# Substitutions at the interface between a nanobody and a Bro-N domain-containing protein

The target, from a Bro-N domain-containing protein of Bacillales, has the sequence: MAAEQRLSQVLTKKLGYYVPISEIGYETIWFMKDEVDNKLIPPQIIEHLAQPIIANSASFTDADGNYYLVIIIEIGLPEPYEVWLVNDEIVSDFLGDVD

The starting binder is a nanobody (VHH) with the sequence: QLQLVESGGGLVQPGGSLRLSCAASGFSIVVYAMAWVRQPHGKGLEYIATISHTGSSTWYSDSVKGRFTISRDNAKNTLYLQMNSLKPEDTAMYYCAKTLTYDESEESISYKGQGTQVTVSS

Modelled complex:
């Protein structure tokens, strides 16, 4: 699933209103394996990846100024790895019951 | 709503120093490599410094290496360029840039600010 579709679906459920793809920023980002923050991408994920790490990002800022960001790594992994940030802090249980 | 706003430019004598700041709003710089690029009069964009998203790695062009220092404060969503030992050749419009790749090409720039002018003249 494309990162902007993933963010739209998750935020629509989390925020209780429709978050359209047109309001979502989407970018492909490359990370260098030896320079990436291990809190963002853990070493056990990194060890399976080629250099550079290719990630897709999607972001949304709500009316209250909260910044939501998902980083998804699919290439080189048997299942996609994703990490969620709210206001620059990783939220490990962000999905909760959404999925 | 994405903004990168550069500040700190001005007129300075050769040998002087300036500190540029770049405030980001509408997005977080935390996951992005960032760069300072400049456009000297009558020339294209020149990458002068880059910094990894954690700040753990930096690159400098030969023209500024040893004189300029790039830094970032992710908590303040801000990028900096300390410029020392300024030369007339450093006269340019200076831009803060969000980059998507690790190469130093214009294609890697996803967003660039409006710029701040630096003029080094006697």
């Amino acid at each position: 699933m494309a990162a902007e579709q993933r963010l739209s679906q998750v935020l629509t459920k989390k925020l209780g209103y429709y978050v359209p793809i047109s309001e979502i920023g989407y970018e492909t980002i490359w990370f260098m394996k030896d320079e990436v923050d291990n809190k963002l991408i853990p070493p056990q994920i990194i060890e399976h990846l080629a250099q550079p790490i290719i990630a897709n990002s999607a972001s949304f800022t709500d009316a209250d100024g909260n910044y939501y960001l998902v980083i998804i790594i699919e290439i080189g992994l048997p299942e996609p790895y994703e990490v969620w940030l709210v206001n620059d802090e990783i939220v490990s249980d962000f999905l909760g019951d959404v999925d | 709503q994405l903004q990168l706003v550069e500040s700190g430019g001005g007129l300075v004598q050769p040998g002087g120093s300036l500190r540029l700041s770049c405030a980001a709003s509408g997005f977080s710089i935390v996951v992005y490599a960032m760069a300072w690029v400049r456009q000297p009069h009558g020339k294209g964009l020149e990458y002068i410094a880059t910094i990894s998203h954690t700040g753990s790695s930096t690159w400098y062009s030969d023209s500024v290496k040893g004189r300029f220092t790039i830094s970032r404060d992710n908590a303040k969503n801000t990028l900096y360029l300390q410029m020392n030992s300024l030369k007339p050749e450093d006269t340019a419009m200076y831009y803060c840039a969000k980059t998507l790749t690790y190469d130093e090409s214009e294609e890697s720039i996803s967003y660039k600010g409006q710029g701040t002018q630096v003029t080094v003249s006697s």

Residues are numbered sequentially along each chain, without an antibody numbering scheme. Every structure and outcome described here reflects a computational prediction of the interface, and none is a laboratory measurement.

The site spans strands and neighbouring loops of the target. The strands present Glu27 and a largely hydrophobic set of residues that includes Ile29, Trp30, Phe31, Tyr67, Leu69 and Ile71. The loops add Met32, Val36, Leu40 and Pro52, together with the acidic Glu35, Asp37 and Asp88. The nanobody meets this surface with all three complementarity-determining regions (CDRs). Each mutant is made from, and compared with, the reference, meaning the best design so far, which is initially the starting binder.

## V30S

V30S, in CDR1, is predicted to be strongly deleterious. Binder Val30 rests against target Asp88 in the reference, whereas the mutant cannot be placed on the target with confidence. Serine could in principle hydrogen-bond to a carboxylate, but in this sequence background that possibility apparently does not compensate for losing valine.

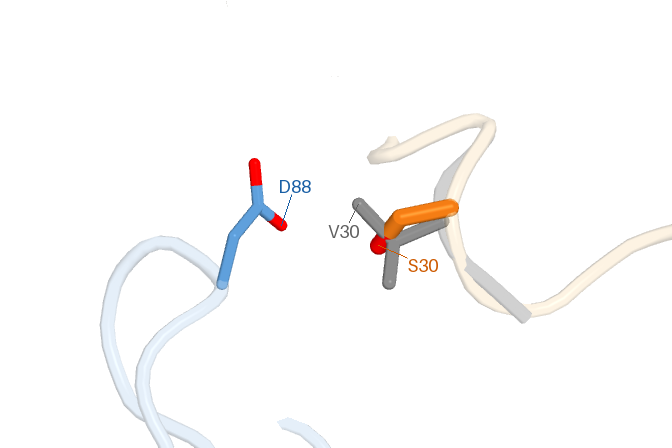
V30S beside target Asp88, overlaid on the reference pose, with the old side chain gray, the new one orange and the target blue. Throughout, dashed lines are the polar contacts of just the one model drawn; the description keeps to bonds found in a majority of the models.

## G26D, Y32M and T54M

Together, G26D, Y32M and T54M are predicted to be very harmful, and no reliable complex emerges. In the reference, binder Tyr32 hydrogen-bonds to target Glu27, binder Thr54 bonds to the backbone of target Glu35, and binder Gly26 grazes target Thr61 and Tyr67. The methionines remove two hydroxyls, while aspartate adds negative charge near an acidic site. Any of these changes could be responsible.

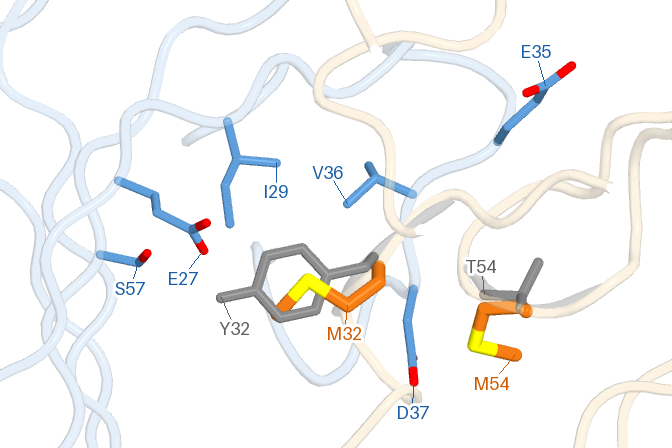
T54M and Y32M on the reference pose, with target Glu27, Ile29, Glu35 and Asp37.

## S28F

The prediction for S28F is severely deleterious. Binder Ser28 lies against target Tyr67 and hydrogen-bonds to target Asp88. Phenylalanine cannot make that bond and needs much more room, either of which may explain why the mutant has no well-defined placement.

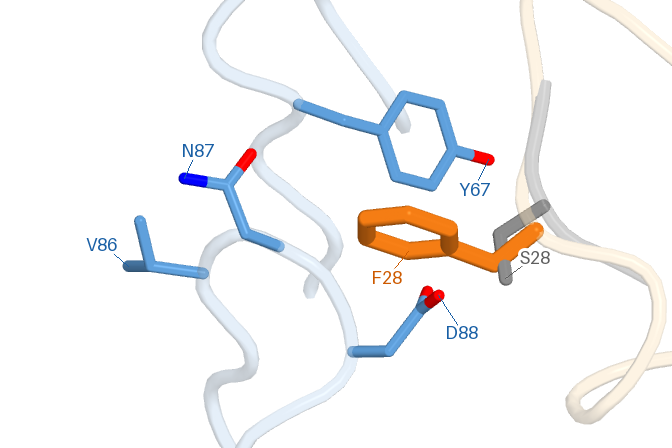
S28F superposed on the reference, near target Tyr67, Val86, Asn87 and Asp88.

## S110M

At the far end of CDR3, S110M is predicted to be highly harmful. The hydroxyl of binder Ser110 hydrogen-bonds to target Glu27, and with methionine the docking becomes uncertain. Since the substitution is made alone, it suggests that a small hydrogen-bond donor suits this carboxylate better than a long nonpolar chain.

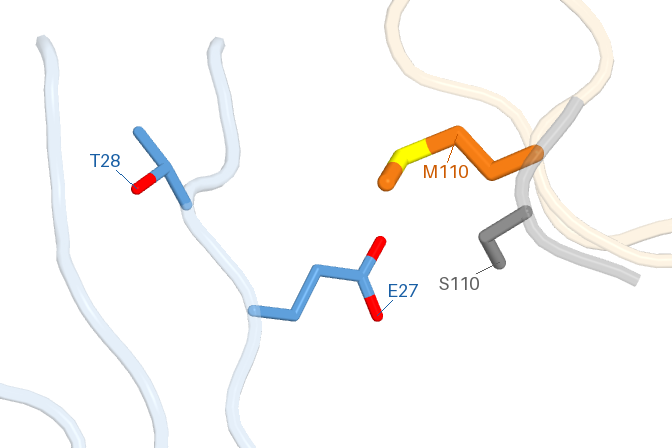
S110M with target Glu27 and Thr28.

## S52H, K98N and T101F

The mutant combining S52H, K98N and T101F is predicted to be strongly deleterious and lacks a dependable pose. In the reference, binder Lys98 forms a salt bridge with target Glu27, binder Thr101 leans on target Trp30, and binder Ser52 just reaches target Glu35. Losing the charge pair is a plausible cause, though crowding by the two new rings cannot be excluded.

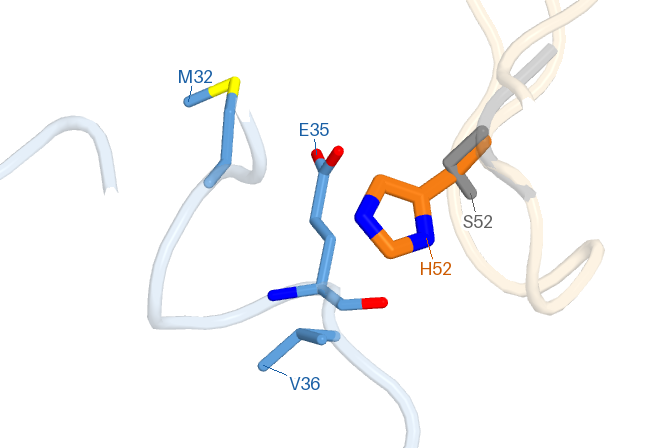
S52H on the reference pose, beside target Met32, Glu35 and Val36.

## H53W

H53W, in CDR2, is predicted to do substantial harm. Binder His53 nestles against target Phe31, Val36 and Asp37 and hydrogen-bonds to the Asp37 backbone. The mutant's orientation is unresolved, perhaps because the larger indole cannot reproduce the compact imidazole's combination of packing and polar contact.

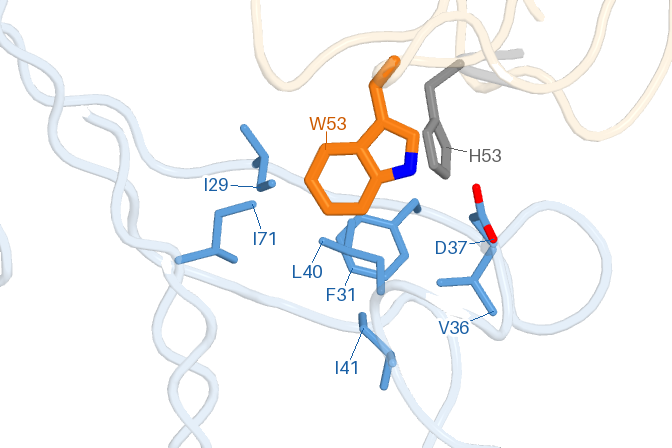
H53W among target residues including Phe31, Val36, Asp37 and Leu40.

## H53G, Y102R and S110R

A strongly deleterious effect is predicted for H53G, Y102R and S110R together, with no credible complex. Glycine deletes the binder's His53 ring, while the arginines replace Tyr102, which contacts target Met32, and Ser110, which bonds to target Glu27. Added positive charge seems unable to offset these changes, even against an acidic surface.

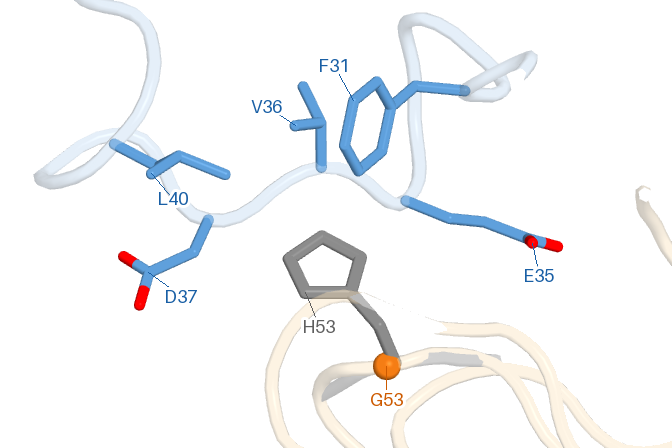
H53G overlaid on the reference, with target Phe31, Glu35, Val36, Asp37 and Leu40.

## V30R

V30R is predicted to be very harmful. Because binder Val30 touches target Asp88, arginine might be expected to form a salt bridge, yet the mutant finds no settled position. Its side chain may be too long for so close a partner.

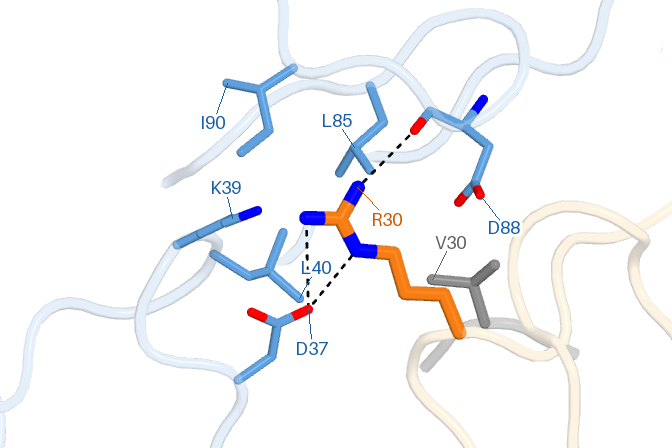
V30R with target Asp37, Lys39, Leu40, Leu85, Asp88 and Ile90.

## S56N

S56N is predicted to be harmful, though less so than the preceding substitutions. Binder Ser56 only brushes target Glu35, but asparagine leaves the pose in doubt. So marginal a contact does not explain the result.

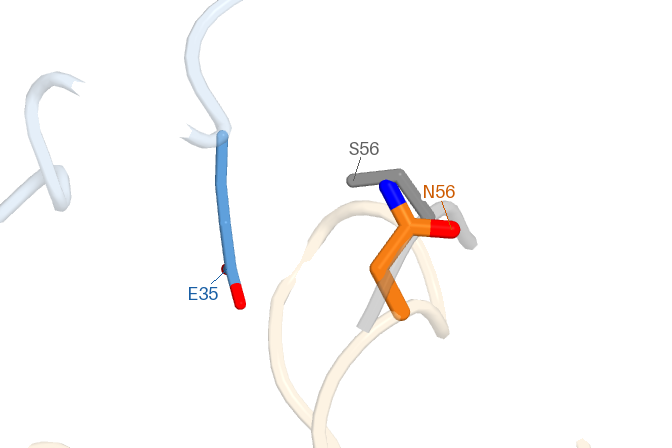
S56N beside target Glu35.

## V30D

For V30D, the predicted effect is severely deleterious. The substitution puts a carboxylate where binder Val30 meets target Asp88. Repulsion between like charges is a reasonable inference, although there is no trustworthy structure of the mutant complex to show it.

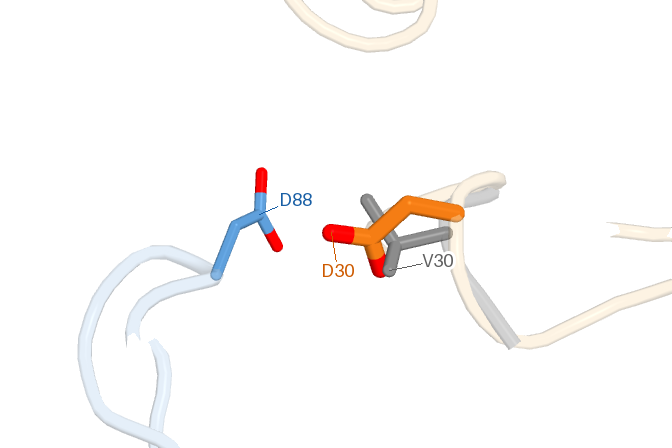
V30D superposed on the reference, next to target Asp88.

## G26L, H53Y and S57K

G26L, H53Y and S57K are jointly predicted to be deleterious, and the mutant's placement is uncertain. Leucine replaces a glycine that scarcely reaches the target, and tyrosine alters the ring that bonds to the backbone of target Asp37. Lysine replaces binder Ser57, which both touches and hydrogen-bonds to target Glu35. Either CDR2 substitution could disturb a close polar fit, but their effects are not separated.

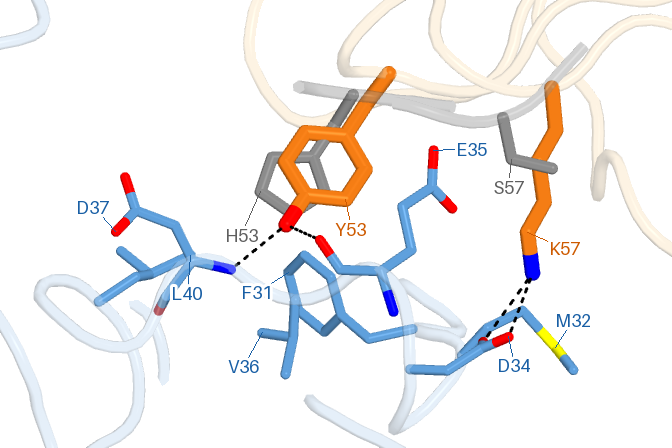
H53Y and S57K with target residues including Phe31, Glu35, Val36 and Asp37.

## V31T

V31T is predicted to be strongly harmful. Binder Val31 sits against target Leu40 and Leu69, and the mutant yields no reliable arrangement. Threonine has nearly the shape of valine but exchanges a methyl for a hydroxyl, so the likely cost is burying a polar group in a hydrophobic patch.

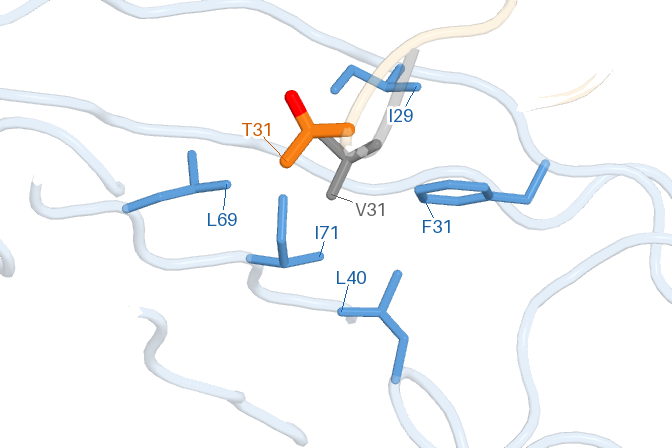
V31T on the reference pose, with target Ile29, Phe31, Leu40, Leu69 and Ile71.

## G26L, V30S and D103E

The combination of G26L, V30S and D103E is predicted to be beneficial, and it becomes the reference. Binder Leu26 makes a backbone hydrogen bond to target Thr61, which glycine only grazed. Binder Ser30 hydrogen-bonds to target Asp88 in place of valine's packing, and binder Glu103 just reaches target Trp30, where the shorter aspartate had no stable contact.

V30S alone is predicted to be very harmful, so its effect appears to depend on one or both accompanying substitutions. No single change can be credited.

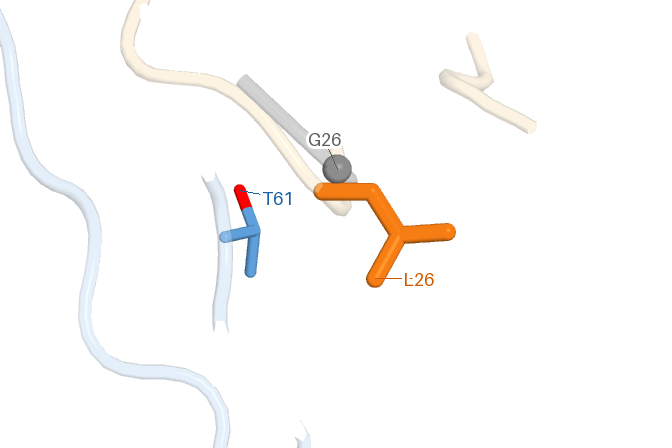
G26L beside target Thr61.

## S52V, Y102L and S110N

Against the new reference, S52V, Y102L and S110N are predicted to be highly deleterious, leaving no convincing pose. Before substitution, binder Ser52 contacts target Glu35, binder Tyr102 lies across target Trp30, Met32 and Pro52, and binder Ser110 bonds to target Glu27. A nonpolar group beside an acid, the loss of an aromatic face and altered hydrogen-bond geometry could each contribute.

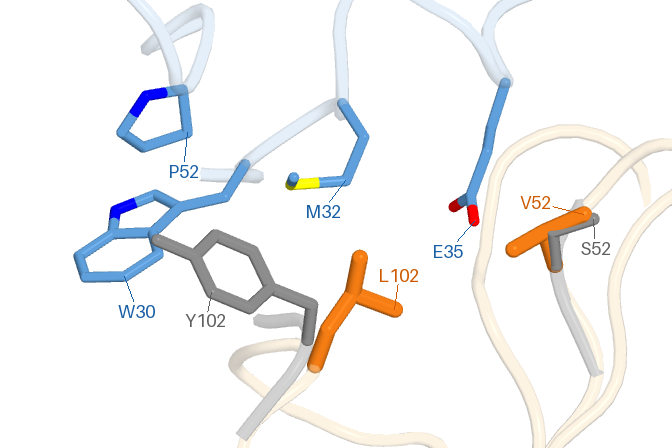
Y102L and S52V overlaid on the reference, with target Trp30, Met32, Glu35 and Pro52.

## I29Y

I29Y is predicted to be very helpful and is carried forward. Binder Ile29 has no persistent target contact, and Tyr29 only skims target Asp88, but its neighbours change. Binder Ser30 gains a backbone hydrogen bond to Asp88, while binder Ser28 loses its hydrogen bond to that residue, and both Ser28 and binder Phe27 cease to pack against target Tyr67. The benefit may therefore come from a repositioning of CDR1 more than from the tyrosine's own contact.

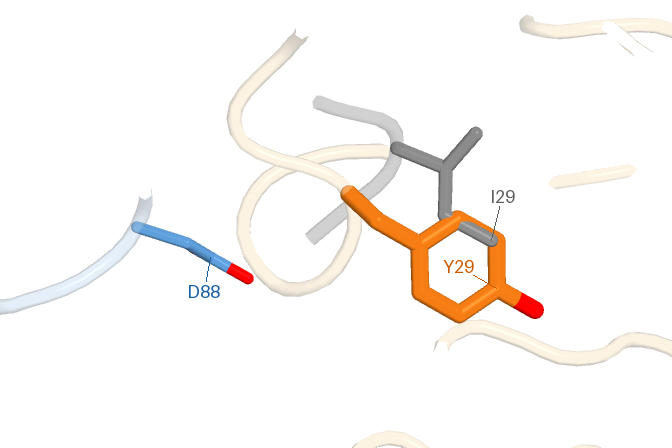
I29Y near target Asp88.

## L26F, S30R and H53N

Considerable harm is predicted when L26F, S30R and H53N are combined. Binder Phe26 only brushes target Thr61, Gly65 and Tyr67, whereas leucine rested on Gly65. Binder Arg30 contacts target Asp88 and Ile90 and bonds to the Asp88 backbone, replacing serine's hydrogen-bond arrangement. Binder Asn53 retains only glancing contacts where histidine packed and bonded, although binder Val31 gains packing against target Leu40. The looser fit at position 53 is a plausible cause, but it is not isolated.

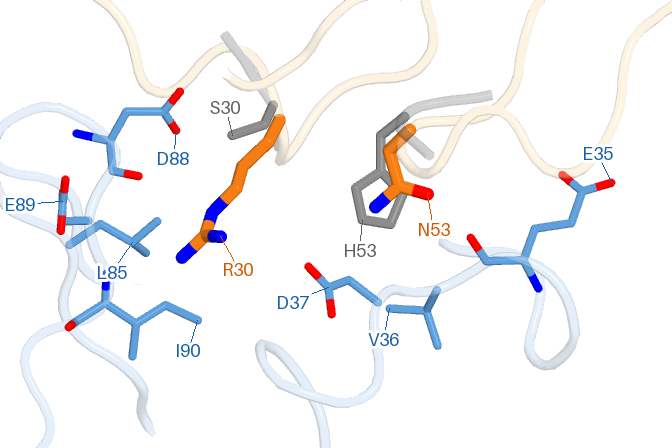
H53N and S30R with target residues including Val36, Asp37, Asp88 and Ile90.

## E104R

E104R, in CDR3, is predicted to be beneficial and joins the reference. Neither glutamate nor arginine at binder position 104 contacts the target consistently, but the adjacent Glu103 now packs against target Trp30. The charge reversal may adjust the loop or complement the acidic target from a distance, though the contacts establish neither explanation.

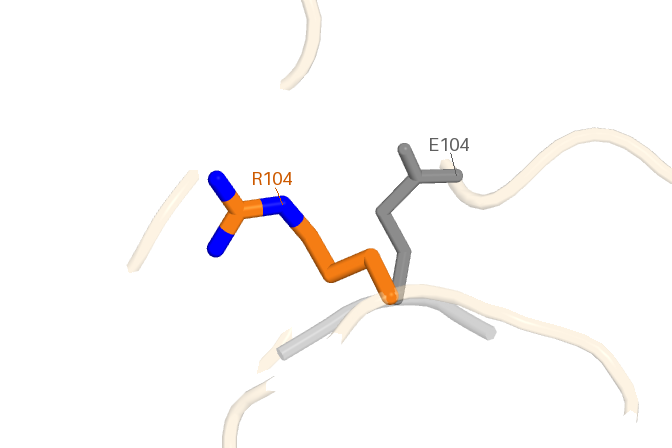
E104R, with no target residue close enough to be drawn.

## F27L, S28W and L100F

F27L, S28W and L100F together are predicted to be severely harmful, and the complex is poorly defined. In the reference, binder Phe27 grazes target Tyr67, and binder Ser28 fits against target Leu69 and Asp88. Binder Leu100 contacts target Glu27 and shares a backbone-to-backbone hydrogen bond with target Trp30. Crowding at position 28 would agree with S28F, although the other substitutions may also matter.

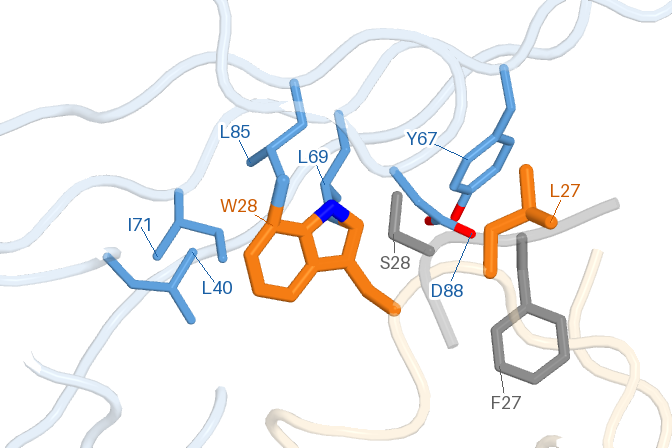
S28W and F27L with target residues including Tyr67, Leu69 and Asp88.

## The design with G26L, I29Y, V30S, D103E and E104R

The best design overall carries G26L, I29Y, V30S, D103E and E104R. Together they are predicted to be strongly beneficial relative to the start, and the interface is modelled with confidence.

Its sequence is: QLQLVESGGGLVQPGGSLRLSCAASLFSYSVYAMAWVRQPHGKGLEYIATISHTGSSTWYSDSVKGRFTISRDNAKNTLYLQMNSLKPEDTAMYYCAKTLTYERSEESISYKGQGTQVTVSS

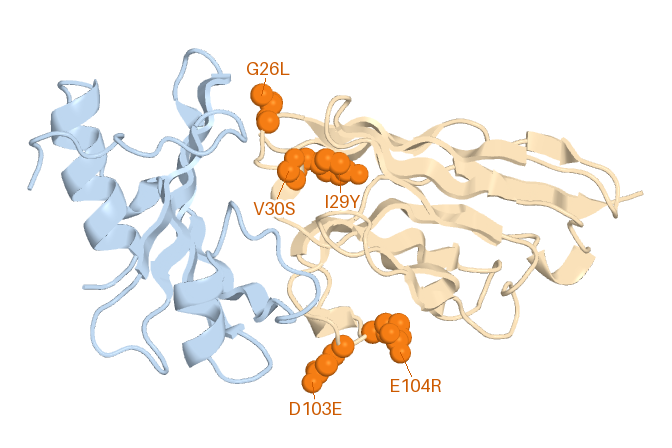
The whole final complex, with the target pale blue, the binder pale orange and side chains that differ from the start as orange spheres.

## What the target favors in a binder

The predictions favor closely fitted polar partners for the target's acidic residues. Target Glu27 takes a salt bridge from binder Lys98 and hydrogen bonds from binder Tyr32 and Ser110. Target Glu35 pairs with binder Ser57, and target Asp88 with binder Ser30, although serine there is favored only alongside other substitutions.

Nonpolar and aromatic residues supply much of the packing. Binder position 31 suits a small hydrophobic side chain against target Phe31, Leu69 and Ile71, and position 53 suits histidine, which both packs and bonds to the backbone of target Asp37. Binder Leu100 through Glu103 line target Trp30, with the ring of binder Tyr102 also reaching target Met32 and Pro52. Binder Tyr29 and Arg104 are favored despite little or no direct contact.

The predictions argue against large rings at binder position 28, aspartate or arginine at 30, a hydroxyl at 31, and replacement of His53 or Ser110. Support for keeping binder Tyr32, Thr54, Ser57, Lys98, Leu100 and Tyr102 is less direct, since they change only in combination. Positive charge alone is not enough at this acidic site, where the favored designs keep compact hydrogen-bonding side chains at the closest contacts.